# A minibinder for a flatworm NHL repeat protein

The chemical problem at this site is how to cover a mixed surface, where greasy side chains lie beside charges and backbone groups. A binder gains by shielding the first from water, but any polar group it buries along the way needs a new partner. The target is an NHL repeat protein from Platyhelminthes, possibly a single domain of it, and the binder has 66 residues. All structures and binding effects described here come from computation, and none is measured at the bench.

Target sequence: MRPMDVAETINGNYLISDYELHCVTVFSPTGVYISRFGQRYLAGPKGLIADSRGRILVVDQKSCMVCIFKPTGKFINRFGARGVADNQFTNPISVAVNSQDEIYVSDYAQHSIKVFDFNGLYLFKFGVPGMDPGMLHAPTGLAFDRADNLYISDWGNNRVQVSFVSQWLFTICHVECADLNFL

Starting binder: MREEDFELFKELLKDPRFSLEGIGGLEVPPSVEGESEEQQEERLRKVFDRFSDPIIKAIEEFLAAN

Co-folded model of the target and the binder:
């Protein structure tokens, strides 16, 4: 058992990606084991999230894909491939979903964030290697707040960047990123 | 939404001198591997609708400079 990420469902259950078991494990709000799923589709699960419709999105680092499951754990679809094309991944780590159902995926090796629609259709990307605001180095964690501001763990630069949706600007939050790498 | 601005957006994306990097480092390819024409239209329209004001400003600045 090698847990890599945790997410909460609408019903208050916890989803844990497990790299060694090649699955997502489901726990109750009180931490009681419920079920496992995704073993037939996942090779190296990393980041995961439950979206507003209860779909479970899992970044598969080994296959360089994002797998999408129903709330029940049944497979729906997957998107991505290993490579350097715009709709491909080299080292995908984390996934987040905004209120517009856009899927954001960090690529540690490409130093960028790639964005897909609800169905996994590629839309655009942002981020280039560098240290200036808006530039990234080995990004990892992603999260949206309730106002759709994006928080990026800019791991290689030891910082957190925030993209404010109303301003479409990156602002560097002064946070000790070494601690973020162990959260 | 002005359809004329969207059609111009699609044409300018093919021009290597046109850049959206001033919009938070935004990169929008004119085409994506394996994409159908219908998927391309849907993608570009969603991007244009999401960033319409700054894209229109970028277009106006590009045309004034070229």
């Amino acid at each position: 058992m090698r847990p890599m990420d945790v997410a909460e469902t609408i019903n208050g259950n916890y989803l844990i990606s497990d790299y060694e078991l090649h699955c997502v494990t489901v726990f109750s709000p009180t931490g009681v084991y419920i079920s496992r799923f995704g073993q037939r589709y996942l090779a190296g699960p990393k980041g995961l999230i439950a979206d507003s419709r209860g779909r479970i999105l899992v970044v598969d680092q080994k296959s360089c894909m994002v797998c999408i499951f129903k709330p029940t754990g049944k497979f729906i679809n997957r998107f991505g491939a290993r490579g350097v094309a715009d709709n491909q991944f080299t080292n995908p780590i984390s996934v987040a979903v905004n209120s517009q159902d856009e899927i954001y995926v960090s690529d540690y090796a490409q130093h960028s964030i790639k964005v897909f629609d609800f169905n996994g259709l590629y839309l655009f990307k942002f981020g280039v290697p560098g240290m200036d605001p808006g530039m990234l180095h080995a990004p990892t964690g992603l999260a949206f707040d309730r106002a759709d501001n994006l928080y990026i763990s800019d791991w290689g630069n030891n910082r957190v960047q925030v993209s404010f949706v109303s301003q479409w600007l990156f602002t560097i939050c002064h946070v000790e990123c070494a601690d973020l790498n162990f959260l | 939404m002005r359809e004329e601005d969207f059609e111009l957006f699609k044409e300018l994306l093919k021009d290597p001198r046109f850049s959206l990097e001033g919009i938070g480092g935004l990169e929008v390819p004119p085409s994506v591997e394996g994409e159908s024409e219908e998927q391309q239209e849907e993608r570009l329209r969603k991007v244009f609708d999401r960033f319409s004001d700054p894209i229109i400003k970028a277009i106006e600045e590009f045309l004034a400079a070229n």

The site centres on the target's stretch from L121 to F126, flanked by W168 and F170 and by the polar residues D86, N87, E102, Y104 and D117. The binder meets it with a long loop, in contact between positions 23 and 33, and with its second helix, in contact between positions 39 and 51. Each candidate carries one substitution and is compared with the running best.

## The end of the loop and the face of the helix

The first candidate changes E to Y at position 35, and its predicted affinity is far higher. The glutamate, in the binder's loop, has no lasting contact with the target. The tyrosine lies against the target's L121 and Y122 and hydrogen bonds to the Y122 backbone. Nearby, the binder's R43 gains contact with L121 and a hydrogen bond to the L123 backbone, while its E33 loses a backbone hydrogen bond to N87. Tyrosine probably suits this spot because it offers both a ring to cover nonpolar surface and a polar partner for the main chain. This becomes the running best.

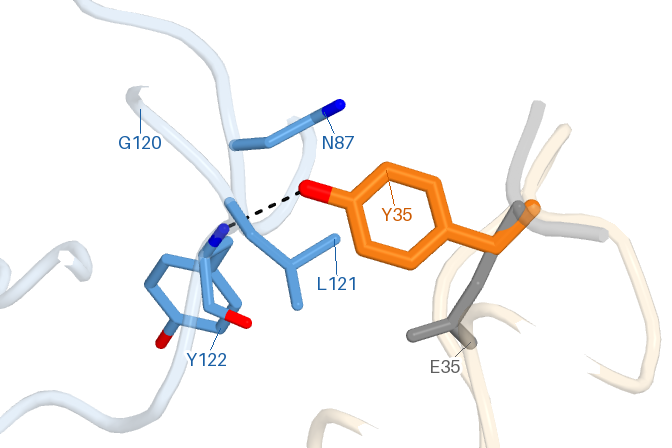
E to Y at position 35 beside N87, G120, L121 and Y122, with the old side chain gray, the new one orange and the target's residues blue. Only one of the repeated predictions is pictured each time, with dashes for its possible hydrogen bonds; the text follows the consensus of the predictions, so the two can differ.

With F to W at position 51, predicted affinity falls sharply. Both rings sit on the helix against the target's F124 and W168, and the only contact lost is between the binder's R43 and L121. That hardly explains so large a drop, though the bigger indole may fit less comfortably against the two aromatics. F51 stays.

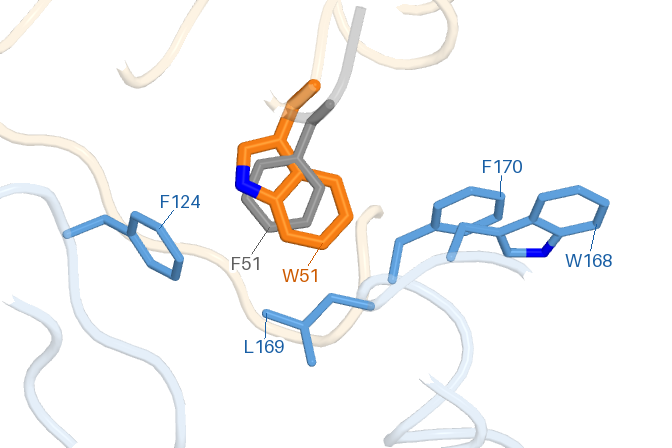
F to W at position 51, with the target's F124, W168, L169 and F170.

One turn back along the helix, V to I at position 47 gives a poorer predicted binder. Isoleucine touches the target's L123 just as valine does, and again the binder's R43 leaves L121. The extra carbon finds no new partner, which suggests there is little spare room here. Valine is retained.

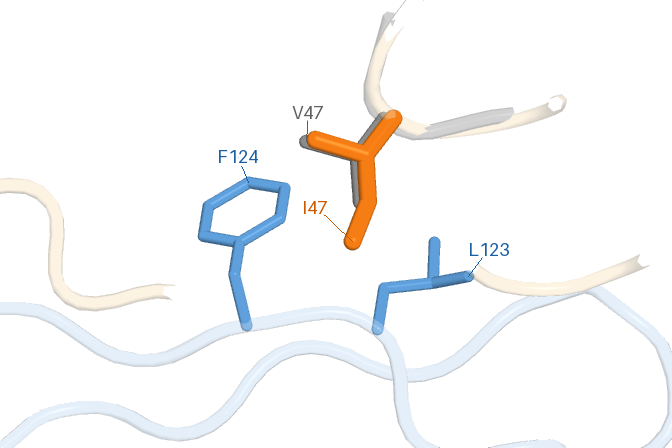
V to I at position 47, next to the target's L123 and F124.

## Around W168 and F170

Changing G to F at position 24 leaves the candidate behind in the prediction. The loop glycine only grazes the target's F126, W168 and F170, whereas phenylalanine rests against them, at the cost of the nonpolar contact between the binder's I23 and W168. Added aromatic contact is therefore no guarantee of a gain. The ring may displace its neighbour, or the loop may need a backbone shape that glycine adopts more easily. G24 remains.

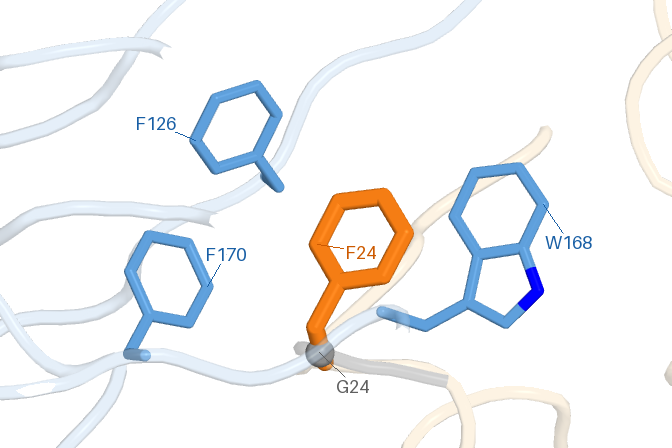
G to F at position 24, among the target's F126, W168 and F170.

Next door, I to R at position 23 scores below the running best. Isoleucine lies against the target's W168 and makes a backbone hydrogen bond to it. Arginine keeps neither interaction and merely brushes F170, while the binder's L26 picks up contact with W168. Losing a backbone bond through a side-chain change suggests that the loop has shifted, and the substitution is dropped.

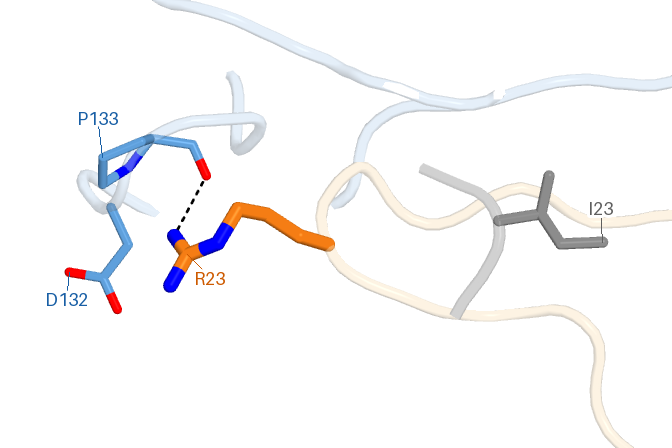
I to R at position 23, with the old binder laid onto the new pose and the target's D132 and P133 drawn.

## Along L121 to F124

The candidate with Y to T at position 35 is a much poorer predicted binder. The tyrosine's contacts with the target's L121 and Y122 vanish, along with its hydrogen bond to the Y122 backbone, and threonine makes no stable contact in their place. A hydroxyl alone is evidently not enough. Since glutamate also fails to engage here, the ring's reach and flat surface seem to be what matter, and Y35 stays.

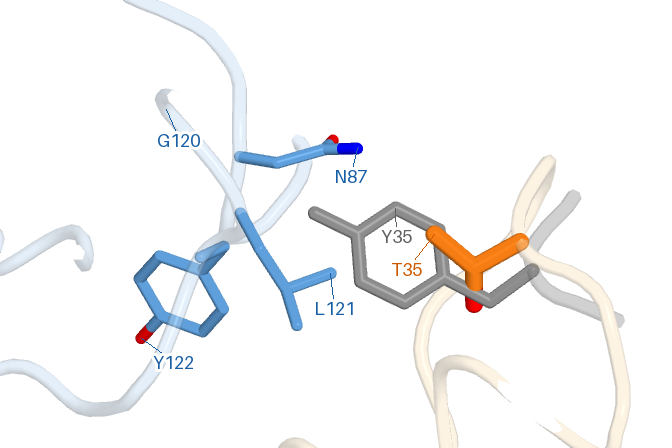
Y to T at position 35, near the target's N87, G120, L121 and Y122.

For F to H at position 51, predicted affinity is far lower. Histidine still meets the target's F124 and W168, so the contacts offer no explanation. A smaller, more polar ring would plausibly cover them less well and cost more to take out of water. Phenylalanine is kept.

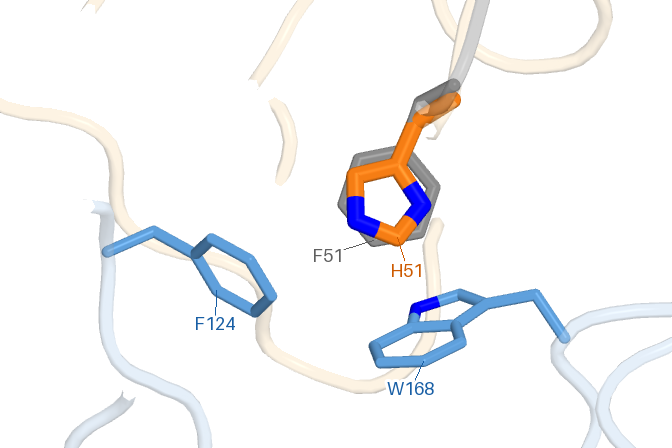
F to H at position 51, against the target's F124 and W168.

Substituting R to Y at position 43 puts the candidate far behind in the prediction. From the helix, arginine lies along the target's L121, Y122 and L123 and hydrogen bonds to the backbone of Y122 and L123. Tyrosine still touches Y122 and L123, but gives up L121 and the hydrogen bonds. The binder's E33 gains contact with A85 and a backbone bond to N87, and its R50 settles against E102, without making up the difference. Arginine probably suits the position because its long stem covers nonpolar surface while its tip donates to backbone carbonyls. R43 is retained.

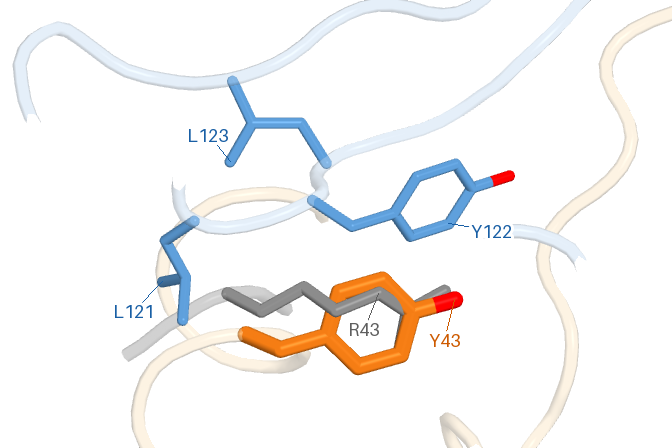
R to Y at position 43, alongside the target's L121, Y122 and L123.

## The loop at K125 and D86

With E to L at position 27, the candidate scores far below the running best. The glutamate pairs backbone to backbone with the target's K125, lies against that lysine and forms a salt bridge with it. The leucine variant cannot be placed reliably on the target, so there are no new contacts to interpret. A purely nonpolar side chain may be unsuited to this polar edge, but the result does not show which interaction matters. The substitution is discarded.

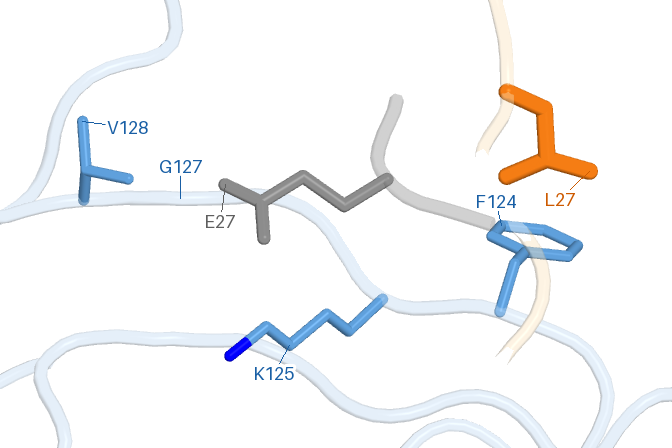
E to L at position 27, with the variant laid onto the earlier design's pose beside the target's F124, K125, G127 and V128.

Predicted affinity rises with P to S at position 29. Proline rests against the target's D86 and Y122 but has no hydrogen to donate, whereas serine trades those contacts for a hydrogen bond to D86. A donor beside an aspartate is a likely source of the gain, although removing proline may also relax the loop. On the helix, the binder's V47 now touches F124 and its R50 lies against E102. R43 loses L121 here too, so that loss need not be costly in itself. S29 joins Y35 in the running best.

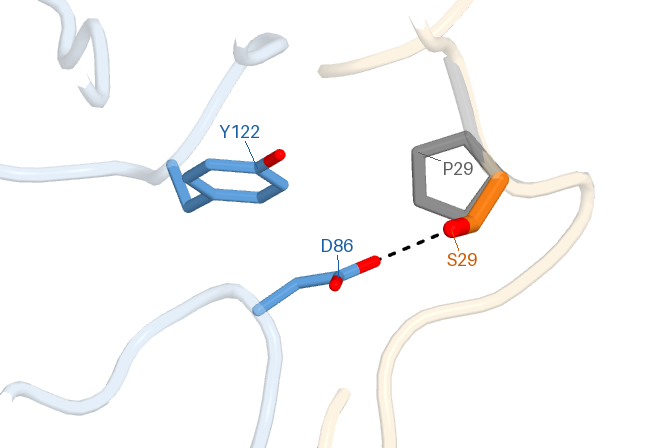
P to S at position 29, near the target's D86 and Y122.

The next candidate, E to Q at position 27, comes out ahead in the prediction. Glutamine preserves the backbone pairing and the side-chain contact with the target's K125. It gives up the salt bridge and hydrogen bonds to the backbone of G127 instead. The negative charge is thus dispensable, perhaps because an exposed salt bridge is worth little in water. Taken with the leucine result, this points to a need for a polar side chain, with the amide's ability to donate a hydrogen bond as the probable advantage. Q27 is carried forward.

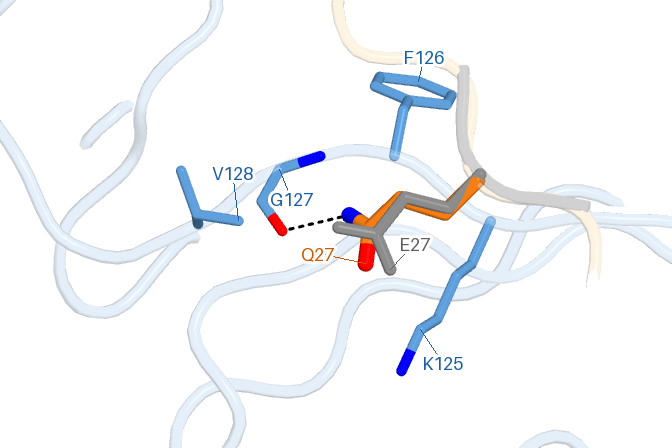
E to Q at position 27, with the target's K125, F126, G127 and V128.

## The aromatic patch and the polar rim

Changing F to Y at position 51 lowers predicted affinity. The ring still meets the target's F124 and W168, and the binder's P54 gains contact with W168, but its R50 loses a hydrogen bond to Y104. The added hydroxyl may disturb that neighbouring arrangement. Tryptophan, histidine and tyrosine all reach the same partners and all do worse, which suggests a preference for a wholly nonpolar ring of phenylalanine's size. F51 stays.

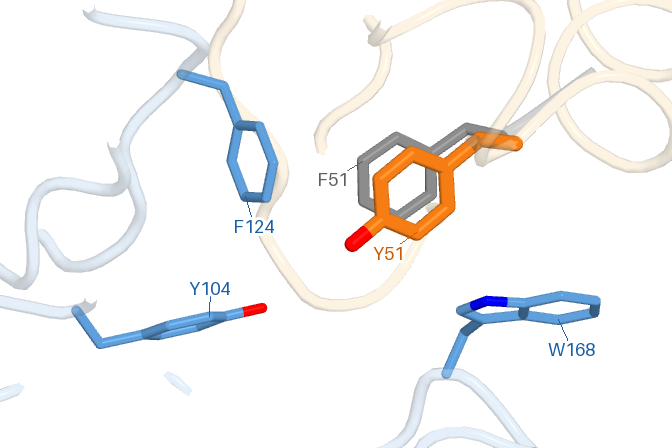
F to Y at position 51, with the target's Y104, F124 and W168.

Reversing a charge on the helix, E to R at position 42, leaves predicted affinity about the same. The glutamate sits close to the like-charged D117 of the target and touches L121. Arginine removes that apparent repulsion and keeps the L121 contact, but forms no salt bridge. Water may screen the charges here, and either side chain has a stem to lay against the leucine. The running best keeps E42.

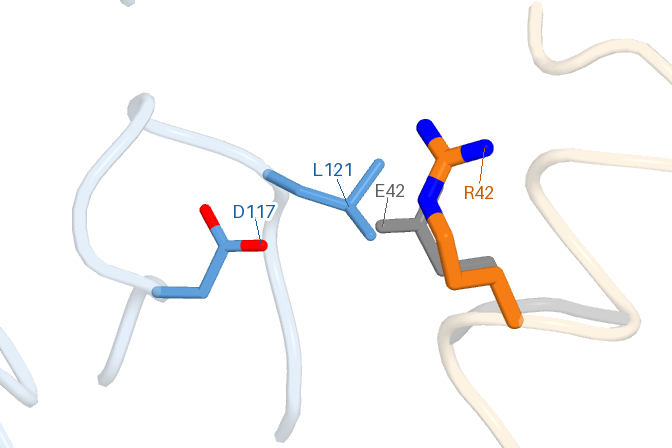
E to R at position 42, beside the target's D117 and L121.

Back in the loop, S to N at position 29 scores level with the running best. Asparagine hydrogen bonds to the target's D86 just as serine does, consistent with a position that accepts either small polar donor. Serine remains.

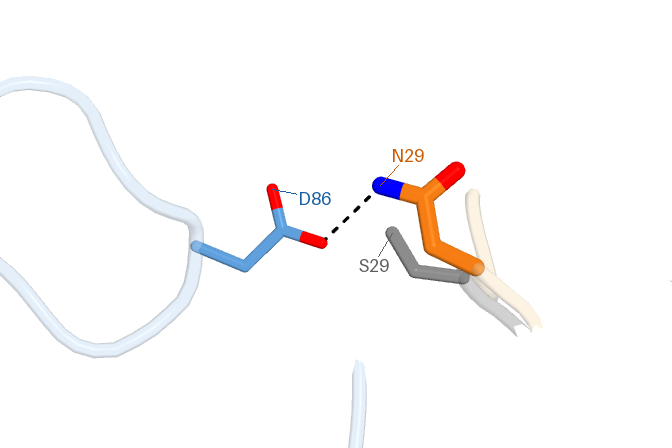
S to N at position 29, facing the target's D86.

The prediction is also essentially unchanged by E to K at position 33. Glutamate only skims the target's A85 and N87, while lysine lies against A85 and makes a backbone hydrogen bond to N87. That bond has come and gone in earlier candidates without tracking the outcome, so this part of the loop appears to contribute little. E33 is kept.

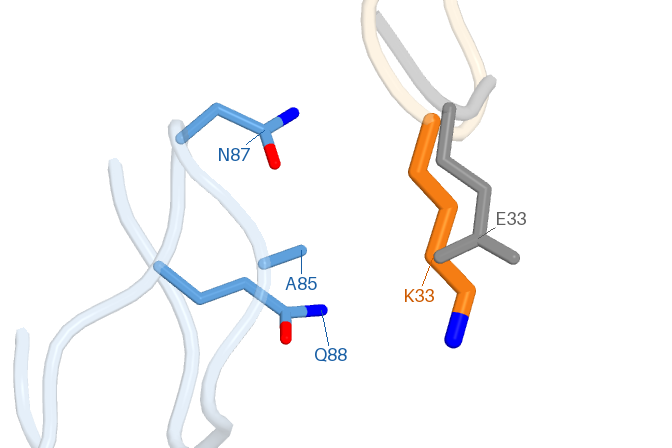
E to K at position 33, near the target's A85, N87 and Q88.

## The helix over L123

With V to Y at position 47, predicted affinity is much lower. Valine now touches both L123 and F124 of the target, and tyrosine keeps only F124. The binder's R43 regains L121 but loses its hydrogen bond to the L123 backbone, and its R50 loses the one to Y104. The bulky ring probably pushes the helix out of its seat, disturbing the arginines on either side. This fits the smaller penalty for isoleucine, and V47 stays.

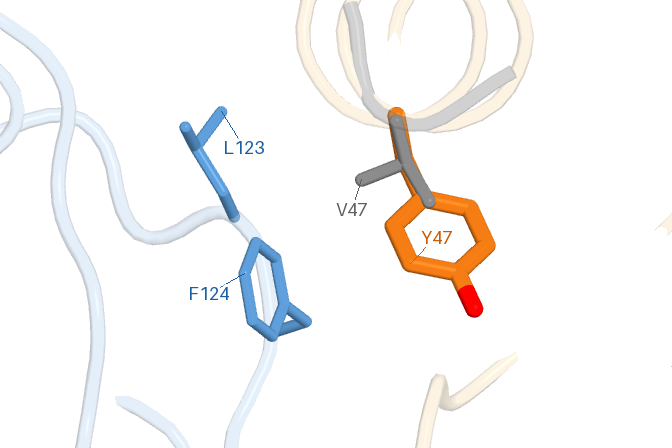
V to Y at position 47, over the target's L123 and F124.

The substitution R to Y at position 43, now made with S29 and Q27 in place, again scores far below the running best. Tyrosine keeps contact with the target's Y122 and L123 but loses the hydrogen bond to the L123 backbone, and the binder's Y35 no longer lies against Y122. The loss of backbone hydrogen bonding is common to both settings, which strengthens the inference that it is a key part of arginine's role. R43 is retained.

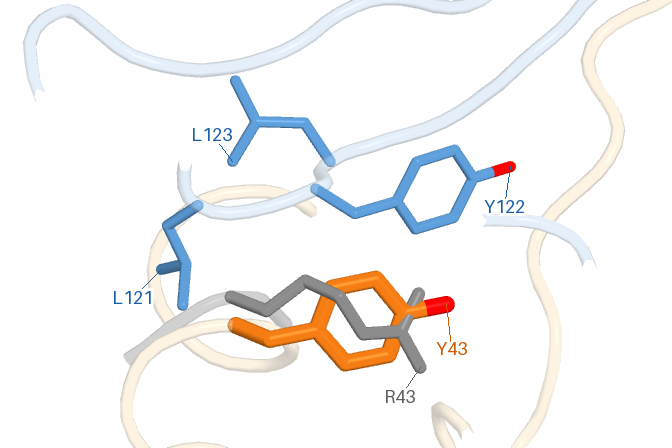
R to Y at position 43 in the binder carrying S29 and Q27, with the target's L121, Y122 and L123.

## What this target wants from a binder

The best design overall carries three substitutions: E to Y at position 35, P to S at position 29 and E to Q at position 27. Its predicted affinity is far higher than that of the starting binder, and its interface is modelled with confidence.

Final binder: MREEDFELFKELLKDPRFSLEGIGGLQVSPSVEGYSEEQQEERLRKVFDRFSDPIIKAIEEFLAAN

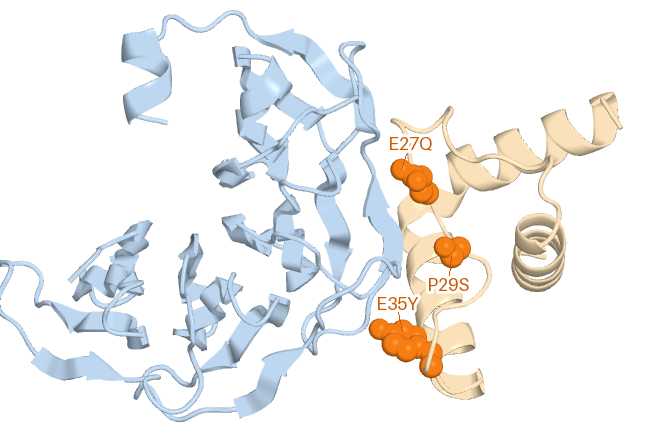
The whole final complex, with the target pale blue, the binder pale orange and the side chains that differ from the start as orange spheres.

The predictions favor a binder that covers the target's L121 to F124 while hydrogen bonding to the backbone in and near that stretch. In the loop, this means tyrosine at position 35 for L121 and Y122, a polar side chain at 27, preferably glutamine, for K125 and G127, and serine or asparagine at 29 for D86. Near W168, the original I23 and G24 are preferred to the replacements tried.

On the helix, the predictions favor arginine at 43, a compact valine at 47 and phenylalanine at 51. The binder's L26, V32, Q39, K46 and R50 also make contact, the last two through salt bridges to D117 and E102, but their importance is untested. Positions 33 and 42 tolerate either charge.

The choices to avoid, by these predictions, are extra bulk at 24 or 47, a larger or more polar ring at 51, arginine at 23, leucine at 27, threonine or glutamate at 35, and tyrosine at 43. The gains here all come with a new hydrogen bond to the target, whereas enlarging a side chain that already fits tends to lower predicted affinity.